Engineer: The target is a bacterial arginase, with this sequence: MEERLADRLIQVGLRTVNDHHRDQFKRFGVEVIEAAHFNDDLRLDLTTPVYISMDLDGLDPAFAPGVSHREPGGLTTRQVINLIQSVDQPIVVADIVELNPARDVANLTAGVAAKLLKEIAGMMVKTRG

The starting design is a 63-residue minibinder: PPRLPPDVEFVVDGNIEFRYKGNTIRVELPPTDLSQREILELFFDFLERAGYDTEELRRRVLN

How does it sit?

Analyst: Every structure and outcome here is computed, not measured. The binder's first helix lays Ile39, Leu40, Phe43 and Phe44 across a target helix, around Ala114 and Leu117, while its second helix adds Leu57 and Val61. Binder Tyr20 and Tyr52 meet target Pro101, and the backbone of binder Leu34 hydrogen-bonds to target Arg128.

Engineer: What happens with glutamate in place of the binder's Phe43?

Analyst: The modelled interaction gets weaker. Phe43 rests on target Ala113, Ala114 and Leu117, whereas the mutant has no reliable pose. That nonpolar patch probably offers nothing to compensate a buried charge.

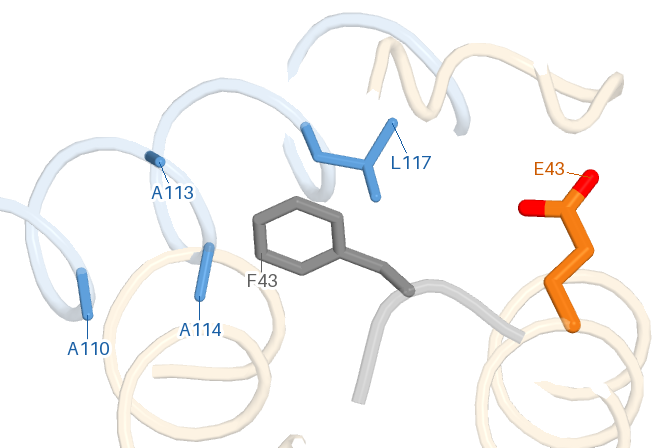
Glutamate in place of Phe43, overlaid on the earlier pose near target Ala114 and Leu117, with the old side chain gray, the new orange and target residues blue. Dashes in these pictures mark polar contacts in a single prediction; the discussion ignores those that don't recur across predictions.

Engineer: And tyrosine in place of Glu17, on the binder's first strand?

Analyst: It comes out behind in the prediction. Glu17 has no lasting hold on the target and the mutant's placement is uncertain, so the contacts don't explain the loss.

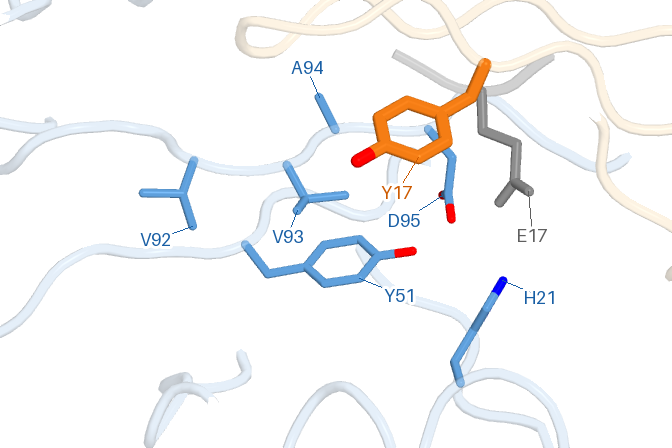
Tyrosine in place of Glu17, overlaid on the earlier pose near target His21, Val93 and Asp95.

Engineer: What about methionine in place of Tyr52, in a binder loop?

Analyst: That is computed to be strongly unfavorable. Tyr52 lies against target Pro101, Asp104, Asn107 and Ala110, and hydrogen-bonds to Asp104. Methionine has neither ring nor hydroxyl, which may be why no convincing pose emerges.

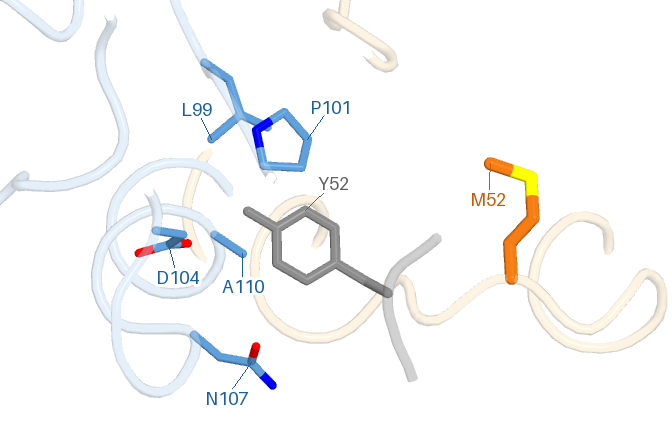
Methionine in place of Tyr52, overlaid on the earlier pose near target Pro101, Asp104 and Asn107.

Engineer: Suppose the binder has phenylalanine in place of Leu34 and arginine in place of Leu40.

Analyst: It is expected to be a weaker binder, with no dependable pose. Leu34 bonds to target Arg128 through its backbone, while Leu40 leans on target Leu117 and Lys118. Arginine would bring like charges together there, but either swap could be responsible.

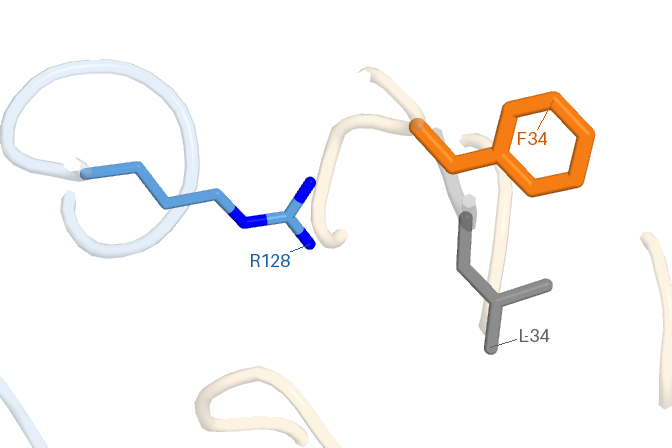
Phenylalanine in place of Leu34, overlaid on the earlier pose near target Arg128.

Engineer: How about serine in place of Arg19, with phenylalanine in place of Leu40?

Analyst: The pair comes out behind in the prediction, and its pose is unresolved. Arg19, on the binder's first strand, has no regular target partner. Leucine may suit the space beside target Leu117 and Lys118 better than a ring or a charge, though neither swap at position 40 appears alone.

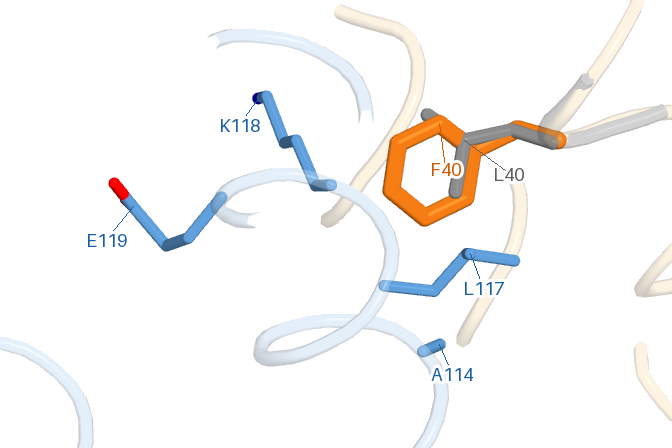
Phenylalanine in place of Leu40, overlaid on the earlier pose near target Leu117 and Lys118.

Engineer: What does histidine in place of Tyr52 do?

Analyst: The modelled interaction gets much weaker, again without a trustworthy pose. Histidine has a ring and can hydrogen-bond, but it is shorter. Together with methionine, it suggests that covering target Pro101 while reaching Asp104 takes tyrosine's particular shape.

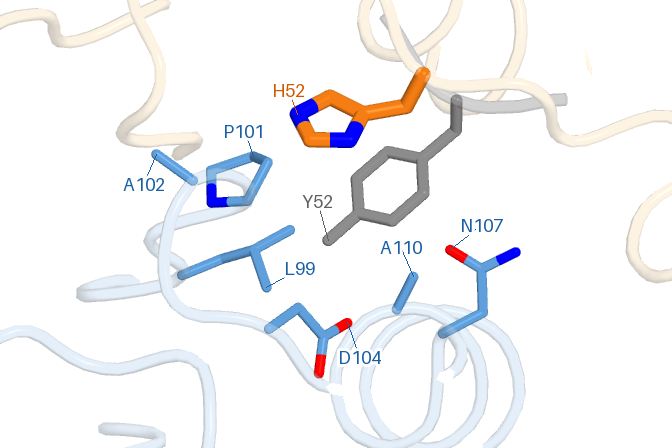
Histidine in place of Tyr52, with target Pro101, Asp104 and Asn107.

Engineer: And phenylalanine in place of Leu47, in the binder's first helix?

Analyst: It falls far behind in the prediction. Leu47 only grazes target Leu99 and Ala110, and the mutant cannot be placed with confidence. The larger ring might crowd the interface or the binder's own core.

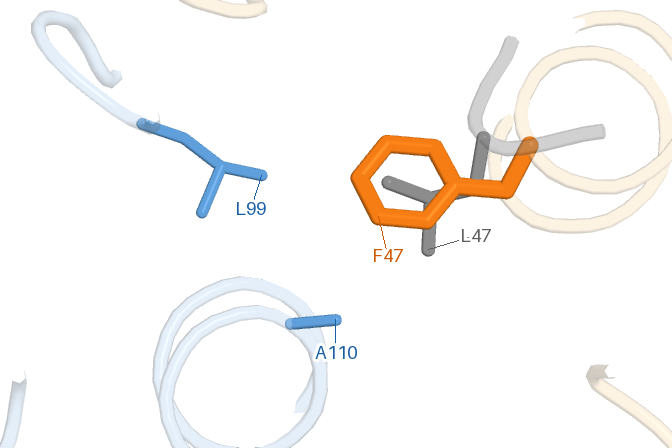
Phenylalanine in place of Leu47, with target Leu99 and Ala110.

Engineer: What about tyrosine in place of Phe10 and phenylalanine in place of Gly14, both loop positions?

Analyst: The prediction is essentially unchanged, so the starting design remains the current lead. Neither side chain at position 10 steadily engages the target. Gly14 brushes target Val92, while Phe14 settles against Val92, Met124 and Arg128. The pose shifts and binder Leu47 rests on target Ala110, yet the added contact brings no net gain.

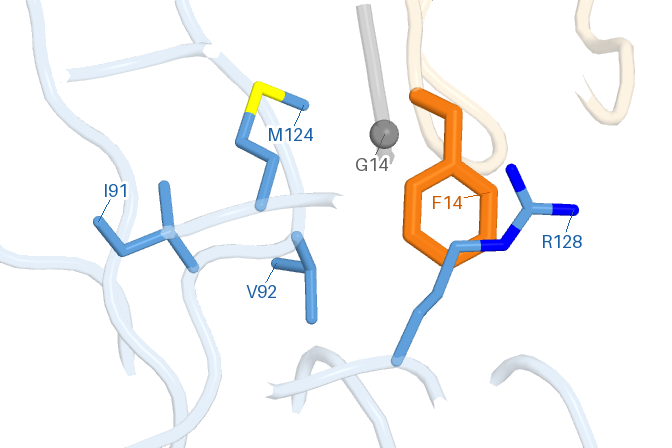
Phenylalanine in place of Gly14, with target Val92, Met124 and Arg128.

Engineer: Take tyrosine in place of Phe18 with glutamine in place of Pro30.

Analyst: This mutant is computed to be unfavorable, and its pose is doubtful. Neither the strand's Phe18 nor the loop's Pro30 consistently touches the target, so the contacts give no explanation.

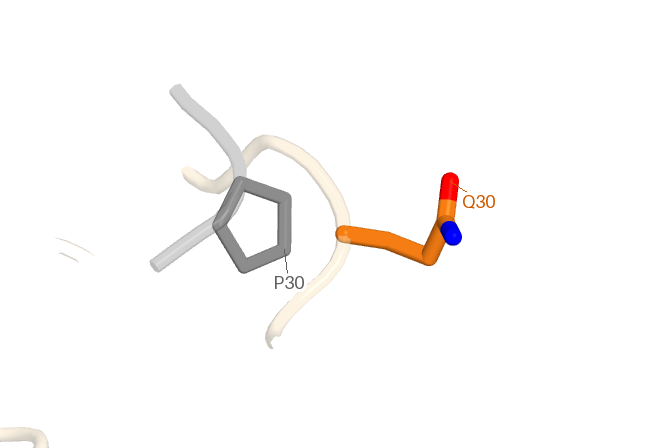
Glutamine in place of Pro30, overlaid on the earlier pose, with no target residue close enough to draw.

Engineer: How does alanine in place of Val61 fare?

Analyst: It is expected to be a much weaker binder. Val61, in the second helix, nestles against target Ala114 and Lys118, and its backbone hydrogen-bonds to that lysine. Alanine keeps the backbone but gives no reliable pose, so valine's nonpolar bulk probably matters.

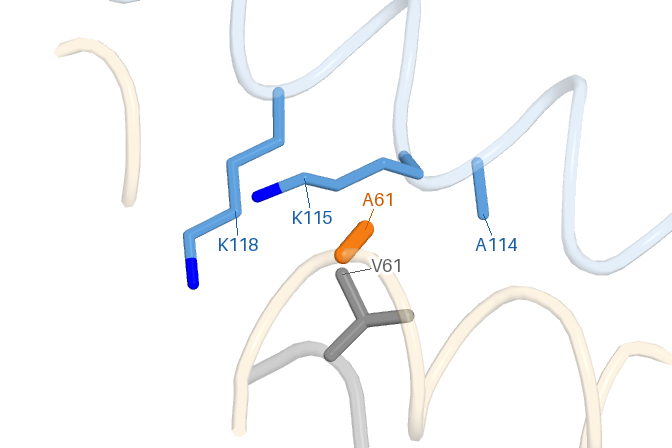
Alanine in place of Val61, overlaid on the earlier pose near target Ala114 and Lys118.

Engineer: And aspartate in place of Asn23, in a binder loop?

Analyst: It comes out ahead in the prediction and becomes the current lead. Neither residue makes lasting contact with the target, so the contacts leave the gain unexplained. Asp23 carries forward.

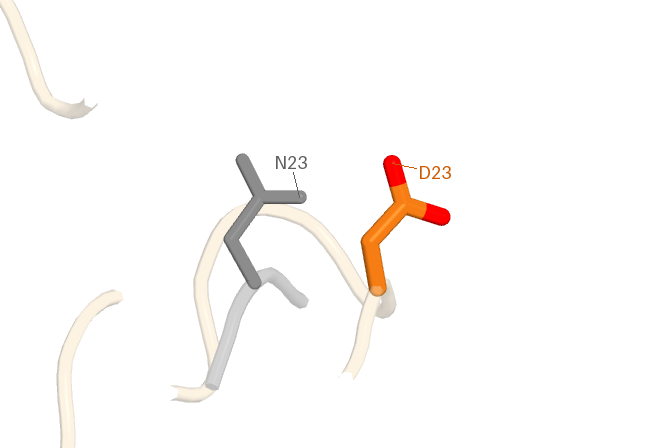
Aspartate in place of Asn23, with the old binder overlaid on the new pose and no target residue close enough to draw.

Engineer: On that lead, what about methionine in place of Gln36?

Analyst: The modelled interaction gets far weaker. Gln36, in the first helix, hydrogen-bonds to the backbone of target Lys118 and touches Ala121 and Gly122. Methionine lies against Lys118 and Ala121 but cannot donate that bond. The pose shifts, breaking contacts the lead makes elsewhere: binder Val8 loses its backbone pairing with target Leu99 and its hold on Pro101, and binder Val11 leaves target Asp95. The amide plausibly keeps the binder aligned.

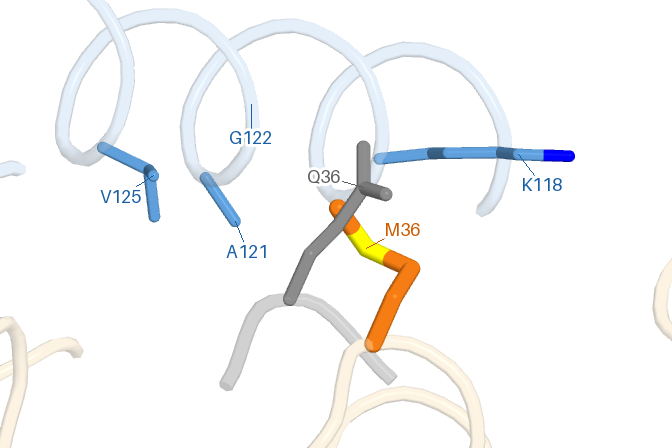
Methionine in place of Gln36, with target Lys118, Ala121 and Gly122.

Engineer: What follows from lysine in place of Pro5 and isoleucine in place of Val27?

Analyst: The mutant comes out far ahead in the prediction, and both swaps join Asp23 in the current lead. Position 5, in a loop, has no steady target contact before or after. Val27 has none either, but Ile27 rests on target Ile96 and pairs with it backbone to backbone.

The pose shifts. Binder Val8 releases target Leu99 and Pro101, binder Ile25 takes over the pairing and packing with Leu99, and binder Thr24 meets target Glu98. The binder's second strand now runs along a target strand, which probably explains the gain, although neither swap can be credited alone.

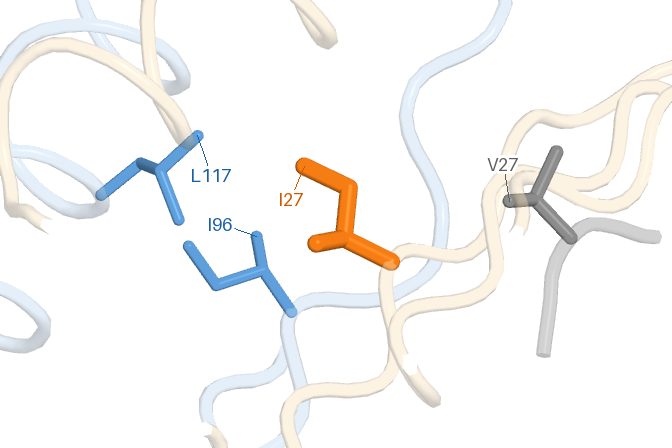
Isoleucine in place of Val27, with the old binder overlaid on the new pose near target Ile96 and Leu117.

Engineer: On that strand, what about tyrosine in place of Glu28?

Analyst: It is computed to be neutral, so the lead stays. Glu28 skims target Ala94 and Asp95, while tyrosine lies on Val93. Binder Ile27, Leu29 and Gln36 gain target Leu117, Ala121 and Lys118 respectively, but Leu29 loses Ala94 and Leu117, and binder Ile39 loses Ala121. The changes seem to cancel.

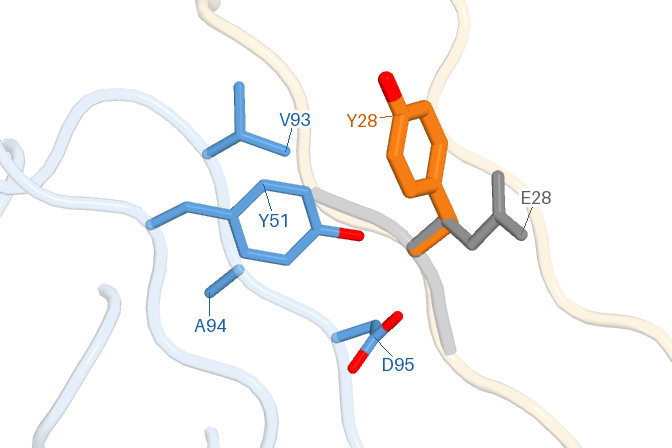
Tyrosine in place of Glu28, with target Val93, Ala94 and Asp95.

Engineer: And histidine in place of Arg26?

Analyst: The modelled interaction holds about level, and the lead keeps arginine. Arg26 forms a salt bridge with target Asp95 and lies across Val97, while histidine retains only the Val97 contact. The bridge apparently adds little, perhaps because water competes for the charges.

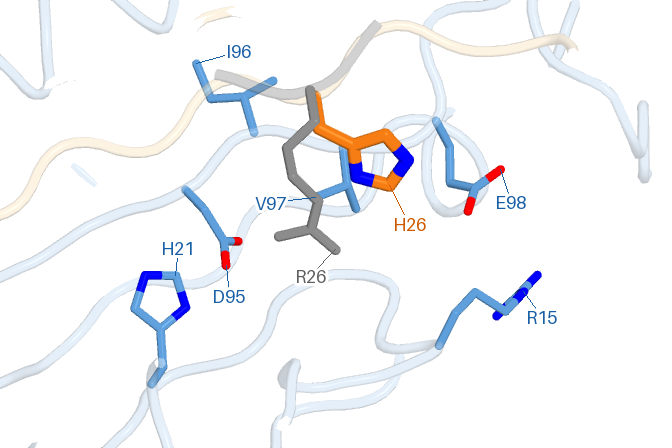
Histidine in place of Arg26, with target Asp95 and Val97.

Engineer: Consider lysine in place of Ile27 with valine in place of Pro31.

Analyst: That is expected to be a weaker binder. Lys27 loses both the packing and the backbone pairing with target Ile96. In the loop, Pro31 only brushes target Val92 and Val93, whereas Val31's backbone bonds to Arg128.

The pose shifts, and binder Thr24 and Ile25 leave target Glu98 and Leu99. Binder Val8 returns to target Leu99 and Pro101, and binder Phe10 pairs with target Ile96. A charge at position 27 may disfavor the second strand's pairing, but the two swaps aren't separated.

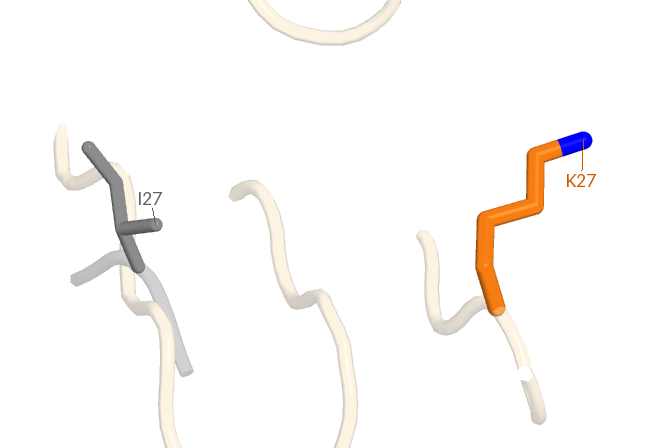
Lysine in place of Ile27, with the old binder overlaid on the new pose and no target residue close enough to draw.

Engineer: What about valine in place of Ala50, in the first helix?

Analyst: The swap is computed to be highly unfavorable. Ala50 has no regular target contact, while valine meets target Pro101 in a different pose altogether. The branched side chain may not fit the lead's arrangement.

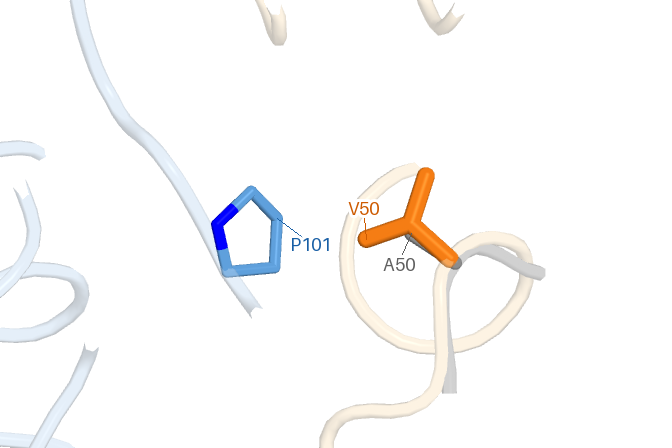
Valine in place of Ala50, with target Pro101.

Engineer: And histidine in place of Arg26 together with tyrosine in place of Glu28?

Analyst: The pair comes out about even with the current lead in the prediction, as each swap does alone. His26 keeps target Val97 without the bridge to Asp95, and Tyr28 trades light contact with target Ala94 and Asp95 for Val93. Neither is kept.

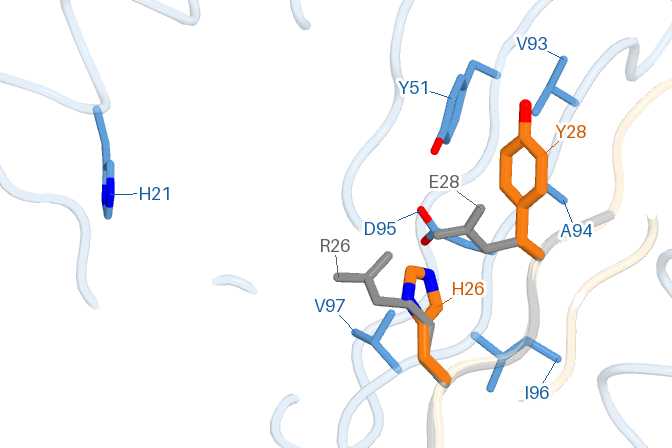
Histidine in place of Arg26 and tyrosine in place of Glu28, with target Val93, Asp95 and Val97.

Engineer: Which design is best overall?

Analyst: The one with Lys5, Asp23 and Ile27. It has a confidently modelled interface and comes out far ahead of the start in the prediction. Its sequence is: PPRLKPDVEFVVDGNIEFRYKGDTIRIELPPTDLSQREILELFFDFLERAGYDTEELRRRVLN

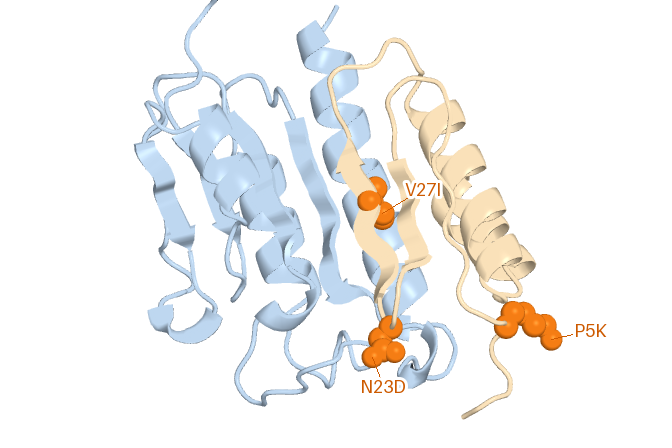
The final complex, with the target pale blue, the binder pale orange and side chains that differ from the start as orange spheres.

Engineer: So what does this target want from a binder?

Analyst: The predictions favor covering two neighboring surfaces. One is the target helix from Ala110 to Ala121, met by nonpolar binder side chains: Ile39, Leu40, Phe43, Phe44, Leu57 and Val61. The other is a target strand, where binder Ile25, Ile27 and Leu29 pair their backbones with Leu99, Ile96 and Ala94 and add nonpolar packing.

They also favor two polar anchors on the binder: tyrosine at 52, covering target Pro101 and bonding to Asp104, and glutamine at 36, bonding to the backbone of target Lys118. Aspartate is preferred at binder position 23 for reasons the contacts don't show, while 26 and 28 tolerate the swaps tried.

The predictions argue against a charge at binder position 43, and less certainly at 27 and 40, where the swaps come in pairs. They also disfavor shrinking Val61 and enlarging Leu47 or Ala50.